Student: The target is a spore coat protein from Cytobacillus: MSQRLNEKELDAVIDILKDVVNVHKTLFDDLRPMQEENPNHQMFLLQKEKVEFYQTIIQKLNQQHRKVN

The starting antibody Fv is: VH: QVQLVQSGAELKKPGASVKLSCKASGYTFTDHFISWVKQATGQGLEWIGEIDPEDGEAYYNEKFKGRATLTADKSTSTAYMELRSLRSEDSAVYFCARLGFLDAMDIWGTGTTVTVSS VL: DIQMTQSPSSLSASVGDRVTITCKASDHIKGFLAWYQQKPGQAPRLLISGAKFLDTGVPSRFSGSGTGKDYTLTISSLQPEDFATYYCQQVRRLPATFGGGTKVEIK

The predicted pose of the binder on its target:
């Protein structure tokens, strides 16, 4: 049995990931003043890492998806 | 500070080629696609193509395929667009842009004006 | 290729007005739509990613909505700095086509 996502399933995964990244991005932006006061602010760095990680996944999935003819 | 710095204005004759540069700084160059966009004077935006700097794979608008070549140099964090066989209708401002969240162009270069006249 | 039909091509409005700009895609784009603002002599500026997600630093009077083929940019209370040209772009499929633009002018 193939474990590949079909187009509808891939769209659904990407939709979930959009919302996840936006949550972390919002927290990341809200914490920026605290990071400016403390460059090692742990919660800010965690949100930044989450944004980067999930955004990378979305980019890979989206690029793969958008190139299909 | 994330930015894309584009090369200076170009004046060319019909039939010539031009190679535009787009130098990235303030982020990891290979993490983001670079797109190229044409805007003729007083006109809208036209997508030319995009490149993955990680592996150099490029994708083109069919309108420009065969005349445009996109490349990226990882060692200098610089993307390039070469446009061959220039015509007067190629006179435009050319932008590079970085793809960010959901493939939106979140950082734009300042543009390079190309003028093609005989 | 997915064509983007943006309307209106231009509009005149006063400071404080609610402005609505629409883009219609020729095929479903699943919210893979961005909105940009461009002032004369400048590069475009990203306003909205994913049809509805406001970019960092963009004023909250800007909002986006839509699904499928039909998308809307709304400026709830137009400010003097909002007189510009606005573009949508679909990024679901290559080529990543732009709408024709909407010039927002002072009345």
């Amino acid at each position: 049995m193939s474990q590949r996502l079909n187009e509808k399933e891939l769209d659904a995964v990407i939709d979930i990931l959009k919302d996840v990244v936006n949550v972390h991005k919002t927290l990341f932006d809200d914490l920026r003043p605290m990071q400016e006061e403390n460059p090692n602010h742990q919660m800010f760095l965690l949100q930044k890492e989450k944004v980067e990680f999930y955004q990378t996944i979305i980019q890979k999935l989206n690029q793969q998806h958008r190139k299909v003819n | 500070q994330v930015q894309l710095v584009q090369s200076g204005a170009e004046l060319k004759k019909p039939g010539a080629s031009v190679k535009l540069s787009c130098k990235a700084s303030g982020y990891t160059f290979t993490d983001h696609f670079i797109s190229w966009v044409k805007q003729a004077t007083g006109q809208g935006l036209e997508w030319i193509g995009e490149i993955d700097p990680e592996d150099g794979e490029a994708y083109y608008n069919e309108k420009f395929k065969g005349r445009a070549t996109l490349t990226a140099d990882k060692s200098t964090s610089t993307a390039y667009m070469e446009l061959r066989s220039l015509r007067s209708e190629d006179s435009a401002v050319y932008f590079c842009a970085r793809l960010g969240f959901l493939d939106a162009m979140d950082i734009w270069g300042t543009g390079t004006t190309v003028t093609v006249s005989s | 290729d997915i064509q983007m039909t943006q309307s209106p091509s231009s509009l005149s409005a006063s400071v404080g007005d609610r402005v609505t700009i629409t883009c219609k895609a020729s095929d479903h784009i699943k919210g893979f739509l961005a909105w940009y603002q461009q002032k004369p002599g400048q590069a475009p500026r990203l306003l909205i990613s994913g049809a509805k997600f406001l970019d960092t630093g963009v004023p909250s009077r800007f909002s986006g909505s839509g699904t499928g083929k039909d998308y809307t940019l709304t400026i709830s209370s137009l400010q003097p700095e909002d007189f510009a040209t606005y573009y949508c772009q679909q990024v679901r499929r290559l080529p990543a086509t732009f709408g024709g633009g909407t010039k927002v002018e002072i009345k």

Tutor: All structures and outcomes here come from computation, not from measurement.

Student: Numbering sequentially along each antibody chain, HC and LC, estimate whether LC G31Y with LC R92L improves, impairs or maintains predicted binding.

Tutor: It is predicted to impair binding severely. LC G31 only grazes target K18, but LC R92 forms salt bridges with target E7 and D11 and hydrogen-bonds to H65, which leucine cannot do. The variant has no reliable pose, and either mutation could be responsible.

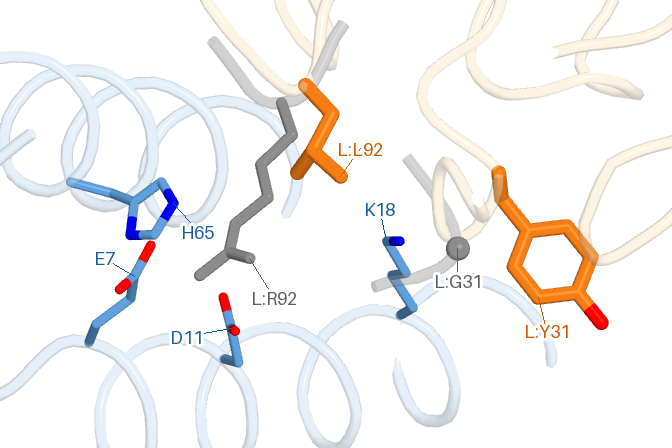
LC R92L and G31Y, old side chains gray and new ones orange, with target E7, D11, K18 and H65 in blue. In every panel, a dashed line is a polar contact in that particular model; the text counts only contacts that most of the models share.

Student: What is the expected affinity change for LC F32L?

Tutor: A large predicted decrease. The phenylalanine rests against target I14, K18 and N62, and may help seat this parent. The leucine variant cannot be placed with confidence.

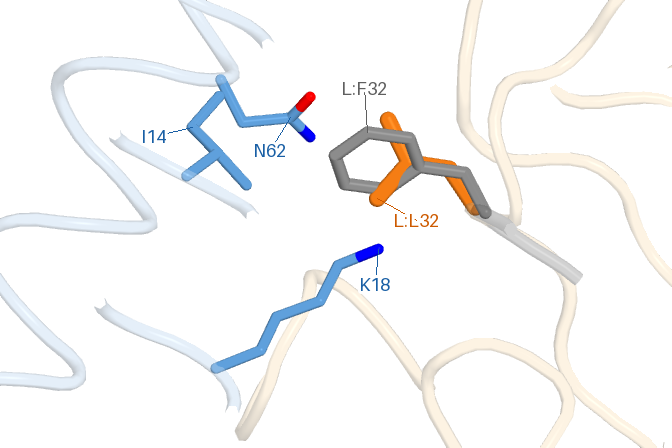
LC F32L with target I14, K18 and N62.

Student: Is HC Y59Q with LC F32T and R93N an upgrade?

Tutor: No, a predicted downgrade. Besides losing that ring, it replaces HC Y59, which hydrogen-bonds to target K67, and LC R93, which pairs with target E7. The new pose is too uncertain to interpret.

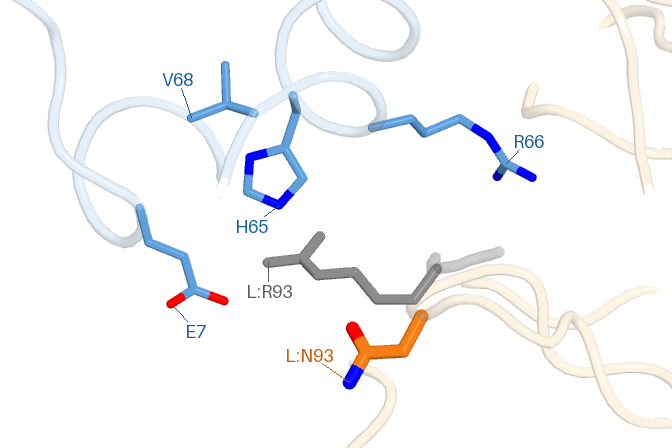
LC R93N with target E7, H65, R66 and V68.

Student: How about HC F33L?

Tutor: It is expected to maintain binding. Leucine keeps the contact with target Q63 and loses K67, so the ring seems dispensable here. The starting design remains the parent.

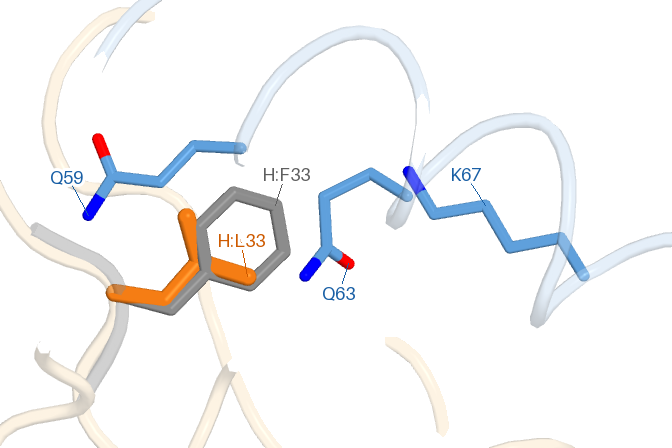
HC F33L with target Q59, Q63 and K67.

Student: What affinity change is expected from HC F33Y with P53T?

Tutor: None to speak of is predicted, so the parent stays. The tyrosine loses target Q63 and K67, and HC 53 makes no steady contact either way. The pose shifts, and a new salt bridge from HC D31 to target K48 may compensate.

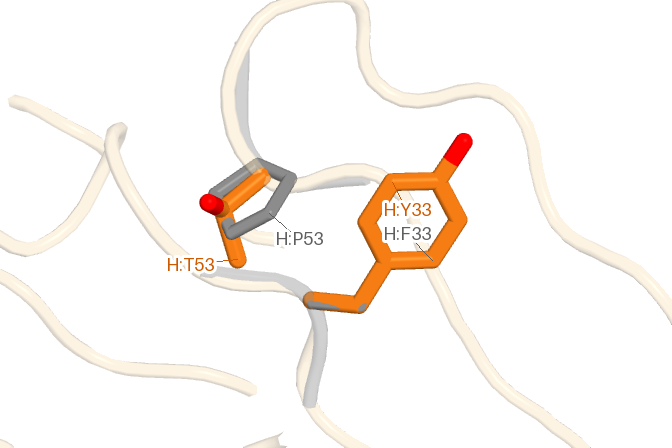
HC F33Y and P53T, with the old binder overlaid on the new pose.

Student: Is LC L94R with A96S an upgrade?

Tutor: Yes, a predicted upgrade, and the new parent. Like the leucine, LC R94 hydrogen-bonds to the backbone of target R66, though it brings like charges together. LC 96 goes from brushing R66 to no steady contact. Elsewhere, HC D52 gains a salt bridge with target K67, so the benefit may be indirect.

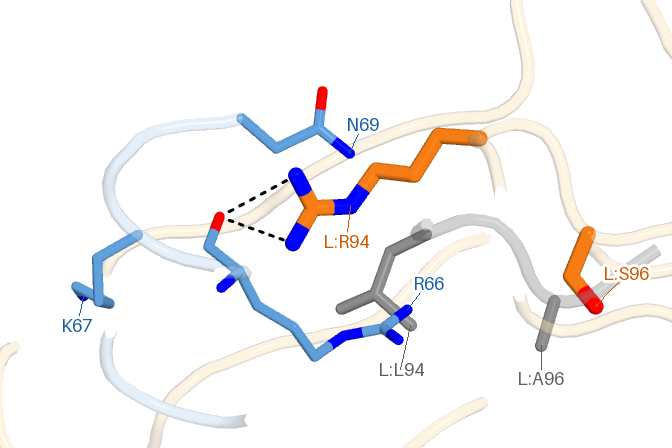
LC L94R and A96S with target R66, K67 and N69.

Student: Estimate the effect of HC D103N with LC F32Y.

Tutor: It is predicted to improve binding, and becomes the parent. HC 103 gives up its salt bridge with target R66 but stays against N62, while LC 32 goes from resting on target I14 to skimming that area. New hydrogen bonds, including LC R93 to target N69, may outweigh those losses.

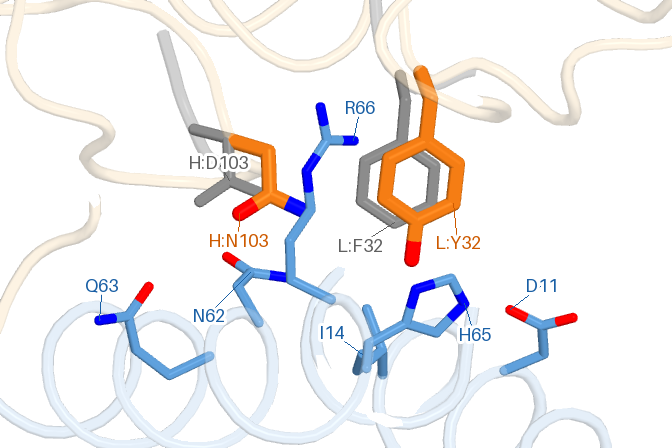
HC D103N and LC F32Y with target I14, N62, H65 and R66.

Student: What is the expected affinity change for HC D31Y?

Tutor: A steep predicted decrease. The backbone of HC D31 hydrogen-bonds to target Q59 and Q63, and with tyrosine only the Q59 bond survives. Perhaps the bulky ring disturbs the loop's fit.

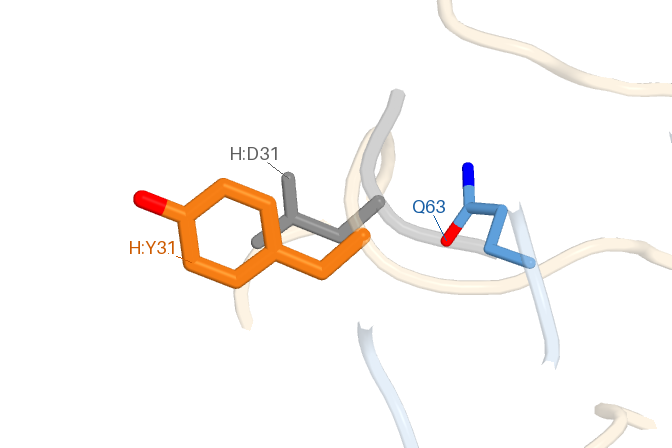
HC D31Y with target Q63.

Student: Is HC E50K with D52Q an upgrade?

Tutor: No, a major predicted downgrade. The salt bridges from HC E50 to target R66 and HC D52 to target K67 vanish, as does HC D55's to K67. The lysine reaches target N69 instead. This basic patch appears to need acidic partners.

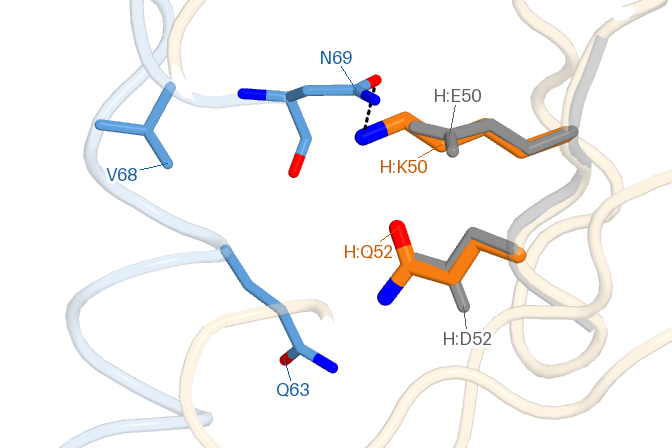
HC E50K and D52Q with target Q63, V68 and N69, the old binder overlaid on the new pose.

Student: Is LC Y32D predicted to improve, impair or maintain binding?

Tutor: It is expected to improve binding, and is carried forward. The tyrosine only skims target D11, I14, N62 and H65, and aspartate makes no steady contact, so contacts don't explain the gain. Unlike the starting design, this parent seems able to spare the ring.

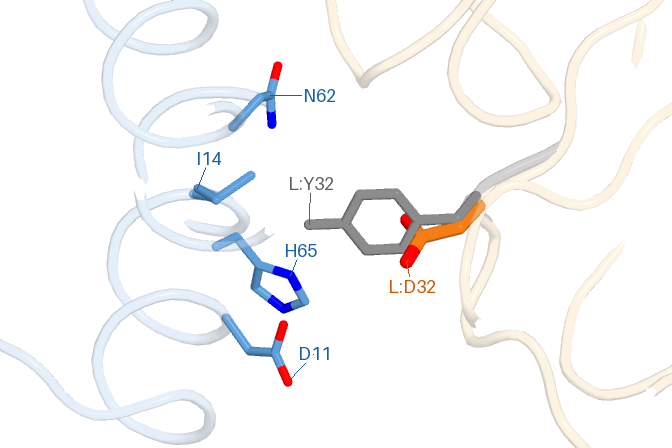
LC Y32D with target D11, I14, N62 and H65.

Student: What affinity change is expected for HC H32N?

Tutor: Essentially none is predicted, and the parent stays. Histidine lies against target Q59, while asparagine just brushes Q59 and Q63, suggesting a minor contact.

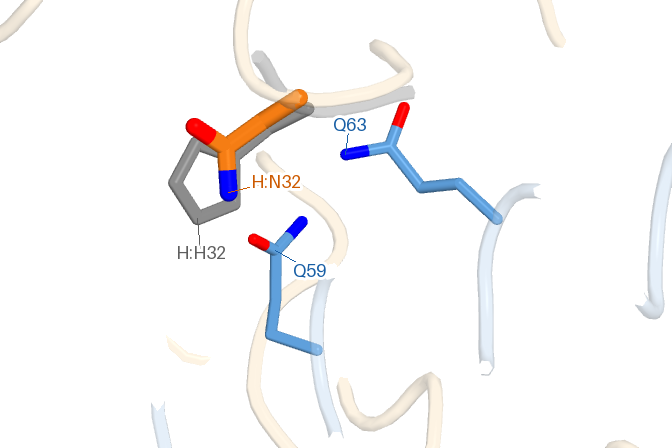
HC H32N with target Q59 and Q63.

Student: Is HC L102W with LC F53W an upgrade?

Tutor: No, a large predicted downgrade. HC 102 adds target V21 but loses its backbone hydrogen bond to N62, and LC 53 trades target K18 for K25. LC V91 also loses target R66, and LC R92 loses E7. The larger rings may pry the interface apart.

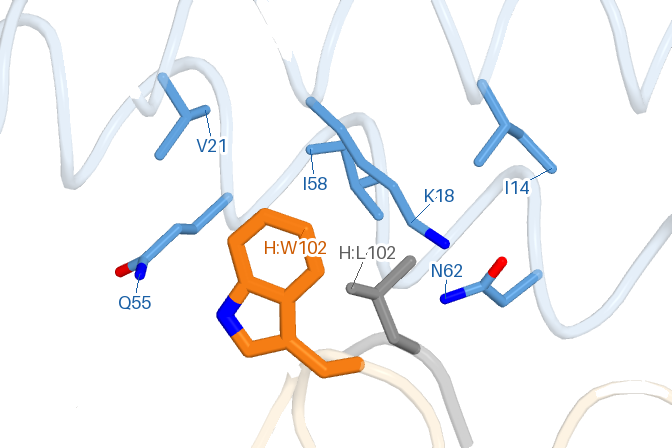
HC L102W with target K18, V21, I58 and N62.

Student: Estimate the effect of HC F101W with LC F53Q and R92N.

Tutor: It is predicted to impair binding. The tryptophan keeps target Q55 and I58 and adds V21, Q59 and N62. However, LC 53 trades its packing against target K18, V21 and N22 for a hydrogen bond to N22, and LC 92 loses its salt bridges to E7 and D11. Those losses plausibly dominate.

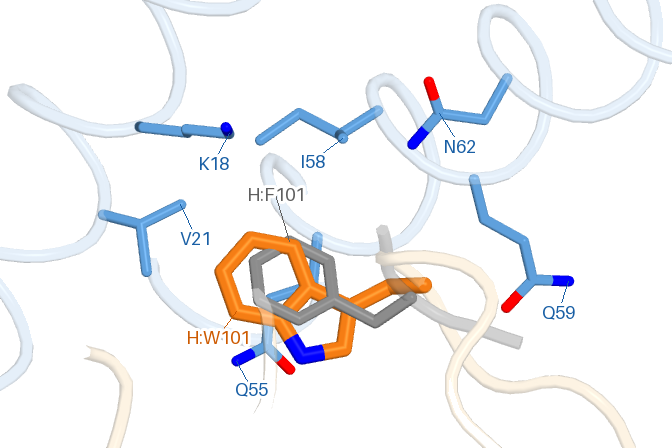
HC F101W with target V21, Q55, I58, Q59 and N62.

Student: What is the expected affinity change for HC F33Y with LC R94L and S96A?

Tutor: A large predicted decrease. In this parent, LC R94 hydrogen-bonds to the backbone of target R66 and N69, LC S96 bonds to R66, and HC F33 lies against Q63, R66 and K67. The replacements at most graze R66, and the pose shifts.

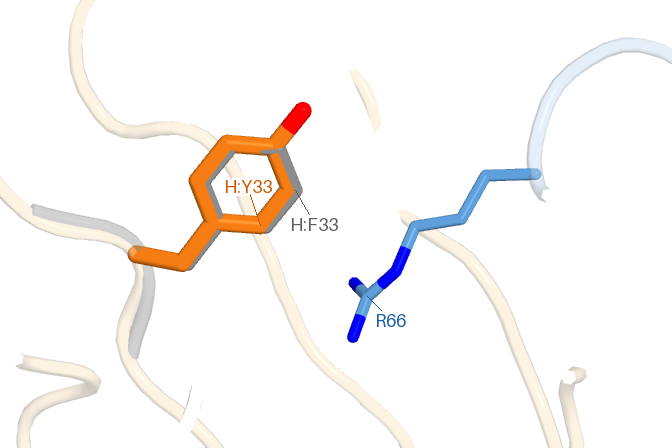
HC F33Y with target R66, the old binder overlaid on the new pose.

Student: Is HC G100Y and N103D with LC R94L an upgrade?

Tutor: No, a predicted downgrade. The antibody docks differently, with HC 100 moving from near target Q59 and N62 onto F28 and V51. HC D103 regains its salt bridge with target R66, but LC 94 loses its backbone bonds to the target.

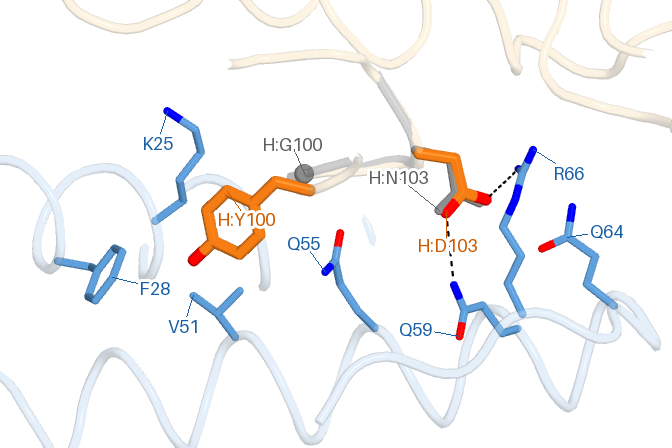
HC N103D and G100Y with target F28, V51, Q59 and R66, the old binder overlaid on the new pose.

Student: Estimate the effect of HC M105A with LC R94L.

Tutor: It is expected to impair binding badly. HC 105 has no steady target contact in either form, while LC 94 again loses its hydrogen bonds and the pose slips. Every variant with R94L fares worse, suggesting the arginine anchors the pose, though it is never changed alone.

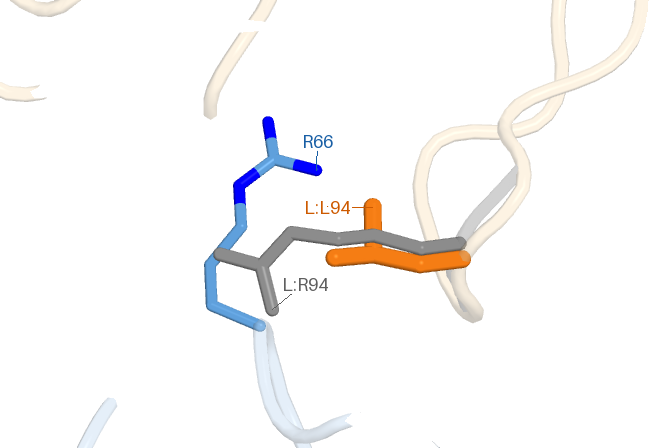
LC R94L with target R66, the old binder overlaid on the new pose.

Student: What affinity change is expected from HC N103T with LC G31S and K52N?

Tutor: A predicted increase, making this the parent. HC 103 moves its contact from target N62 to R66, LC 31 now brushes K18, and LC 52 stays out of contact. LC R94 and HC D52 also settle against target R66 and K67, respectively. Snugger packing may help, but the credit can't be divided.

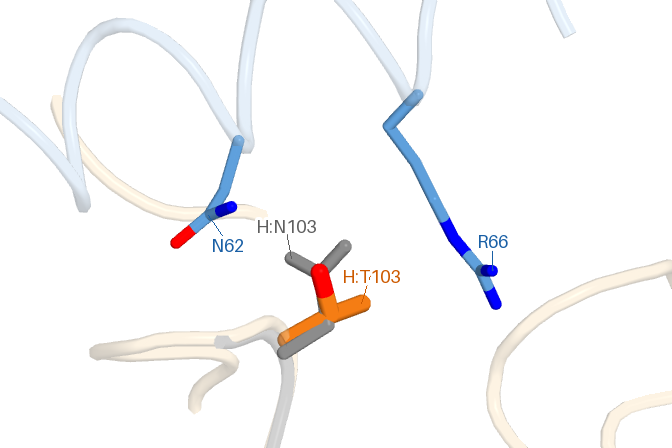
HC N103T with target N62 and R66.

Student: Is HC F101P an upgrade?

Tutor: No, a predicted downgrade. Phenylalanine covers target Q55 and I58, which proline hardly reaches. The loss probably reflects that missing surface, and proline may also constrain the loop.

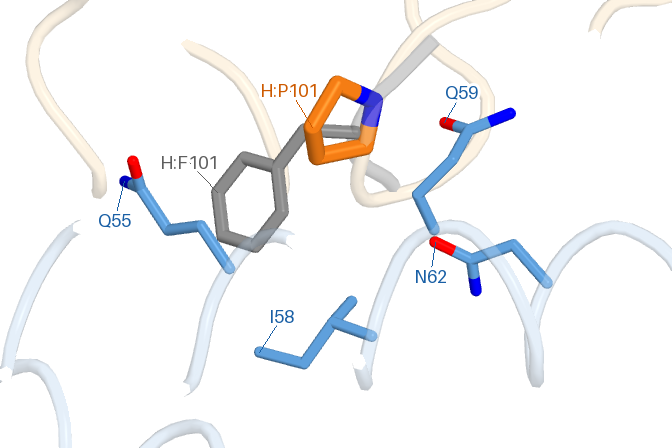
HC F101P with target Q55, I58, Q59 and N62.

Student: Which design is best overall?

Tutor: The current parent, predicted to bind far better than the start, with a confidently modelled interface. It carries HC D103T and LC G31S, F32D, K52N, L94R and A96S: VH: QVQLVQSGAELKKPGASVKLSCKASGYTFTDHFISWVKQATGQGLEWIGEIDPEDGEAYYNEKFKGRATLTADKSTSTAYMELRSLRSEDSAVYFCARLGFLTAMDIWGTGTTVTVSS VL: DIQMTQSPSSLSASVGDRVTITCKASDHIKSDLAWYQQKPGQAPRLLISGANFLDTGVPSRFSGSGTGKDYTLTISSLQPEDFATYYCQQVRRRPSTFGGGTKVEIK

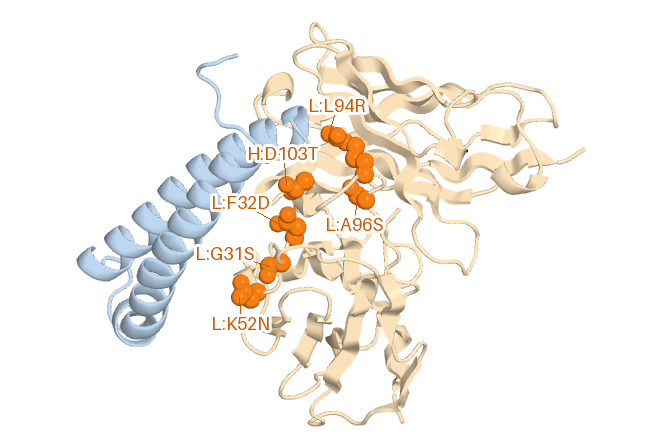
The final complex, target pale blue and binder pale orange, with side chains that differ from the start as orange spheres.

Student: What does this target want from a binder?

Tutor: The predictions favor matching its charged patches: acids at HC 50, 52, 55 and 57 for target R66 and K67, and arginines at LC 92 and 93 for target E7 and D11. They also favor LC R94 and S96 hydrogen-bonding around target R66, and HC D31 with its backbone against Q59 and Q63.

Along the helices, they favor hydrophobic side chains: HC F101 and L102 over target I58, and LC F53 against K18, V21 and N22. HC 103 does well small and neutral, while LC 32 depends on context.

They disfavor removing those charged partners, tyrosine at HC 31, proline at HC 101, and paired tryptophans at HC 102 and LC 53. Many of these preferences rest on combined mutations, so individual contributions remain inferences.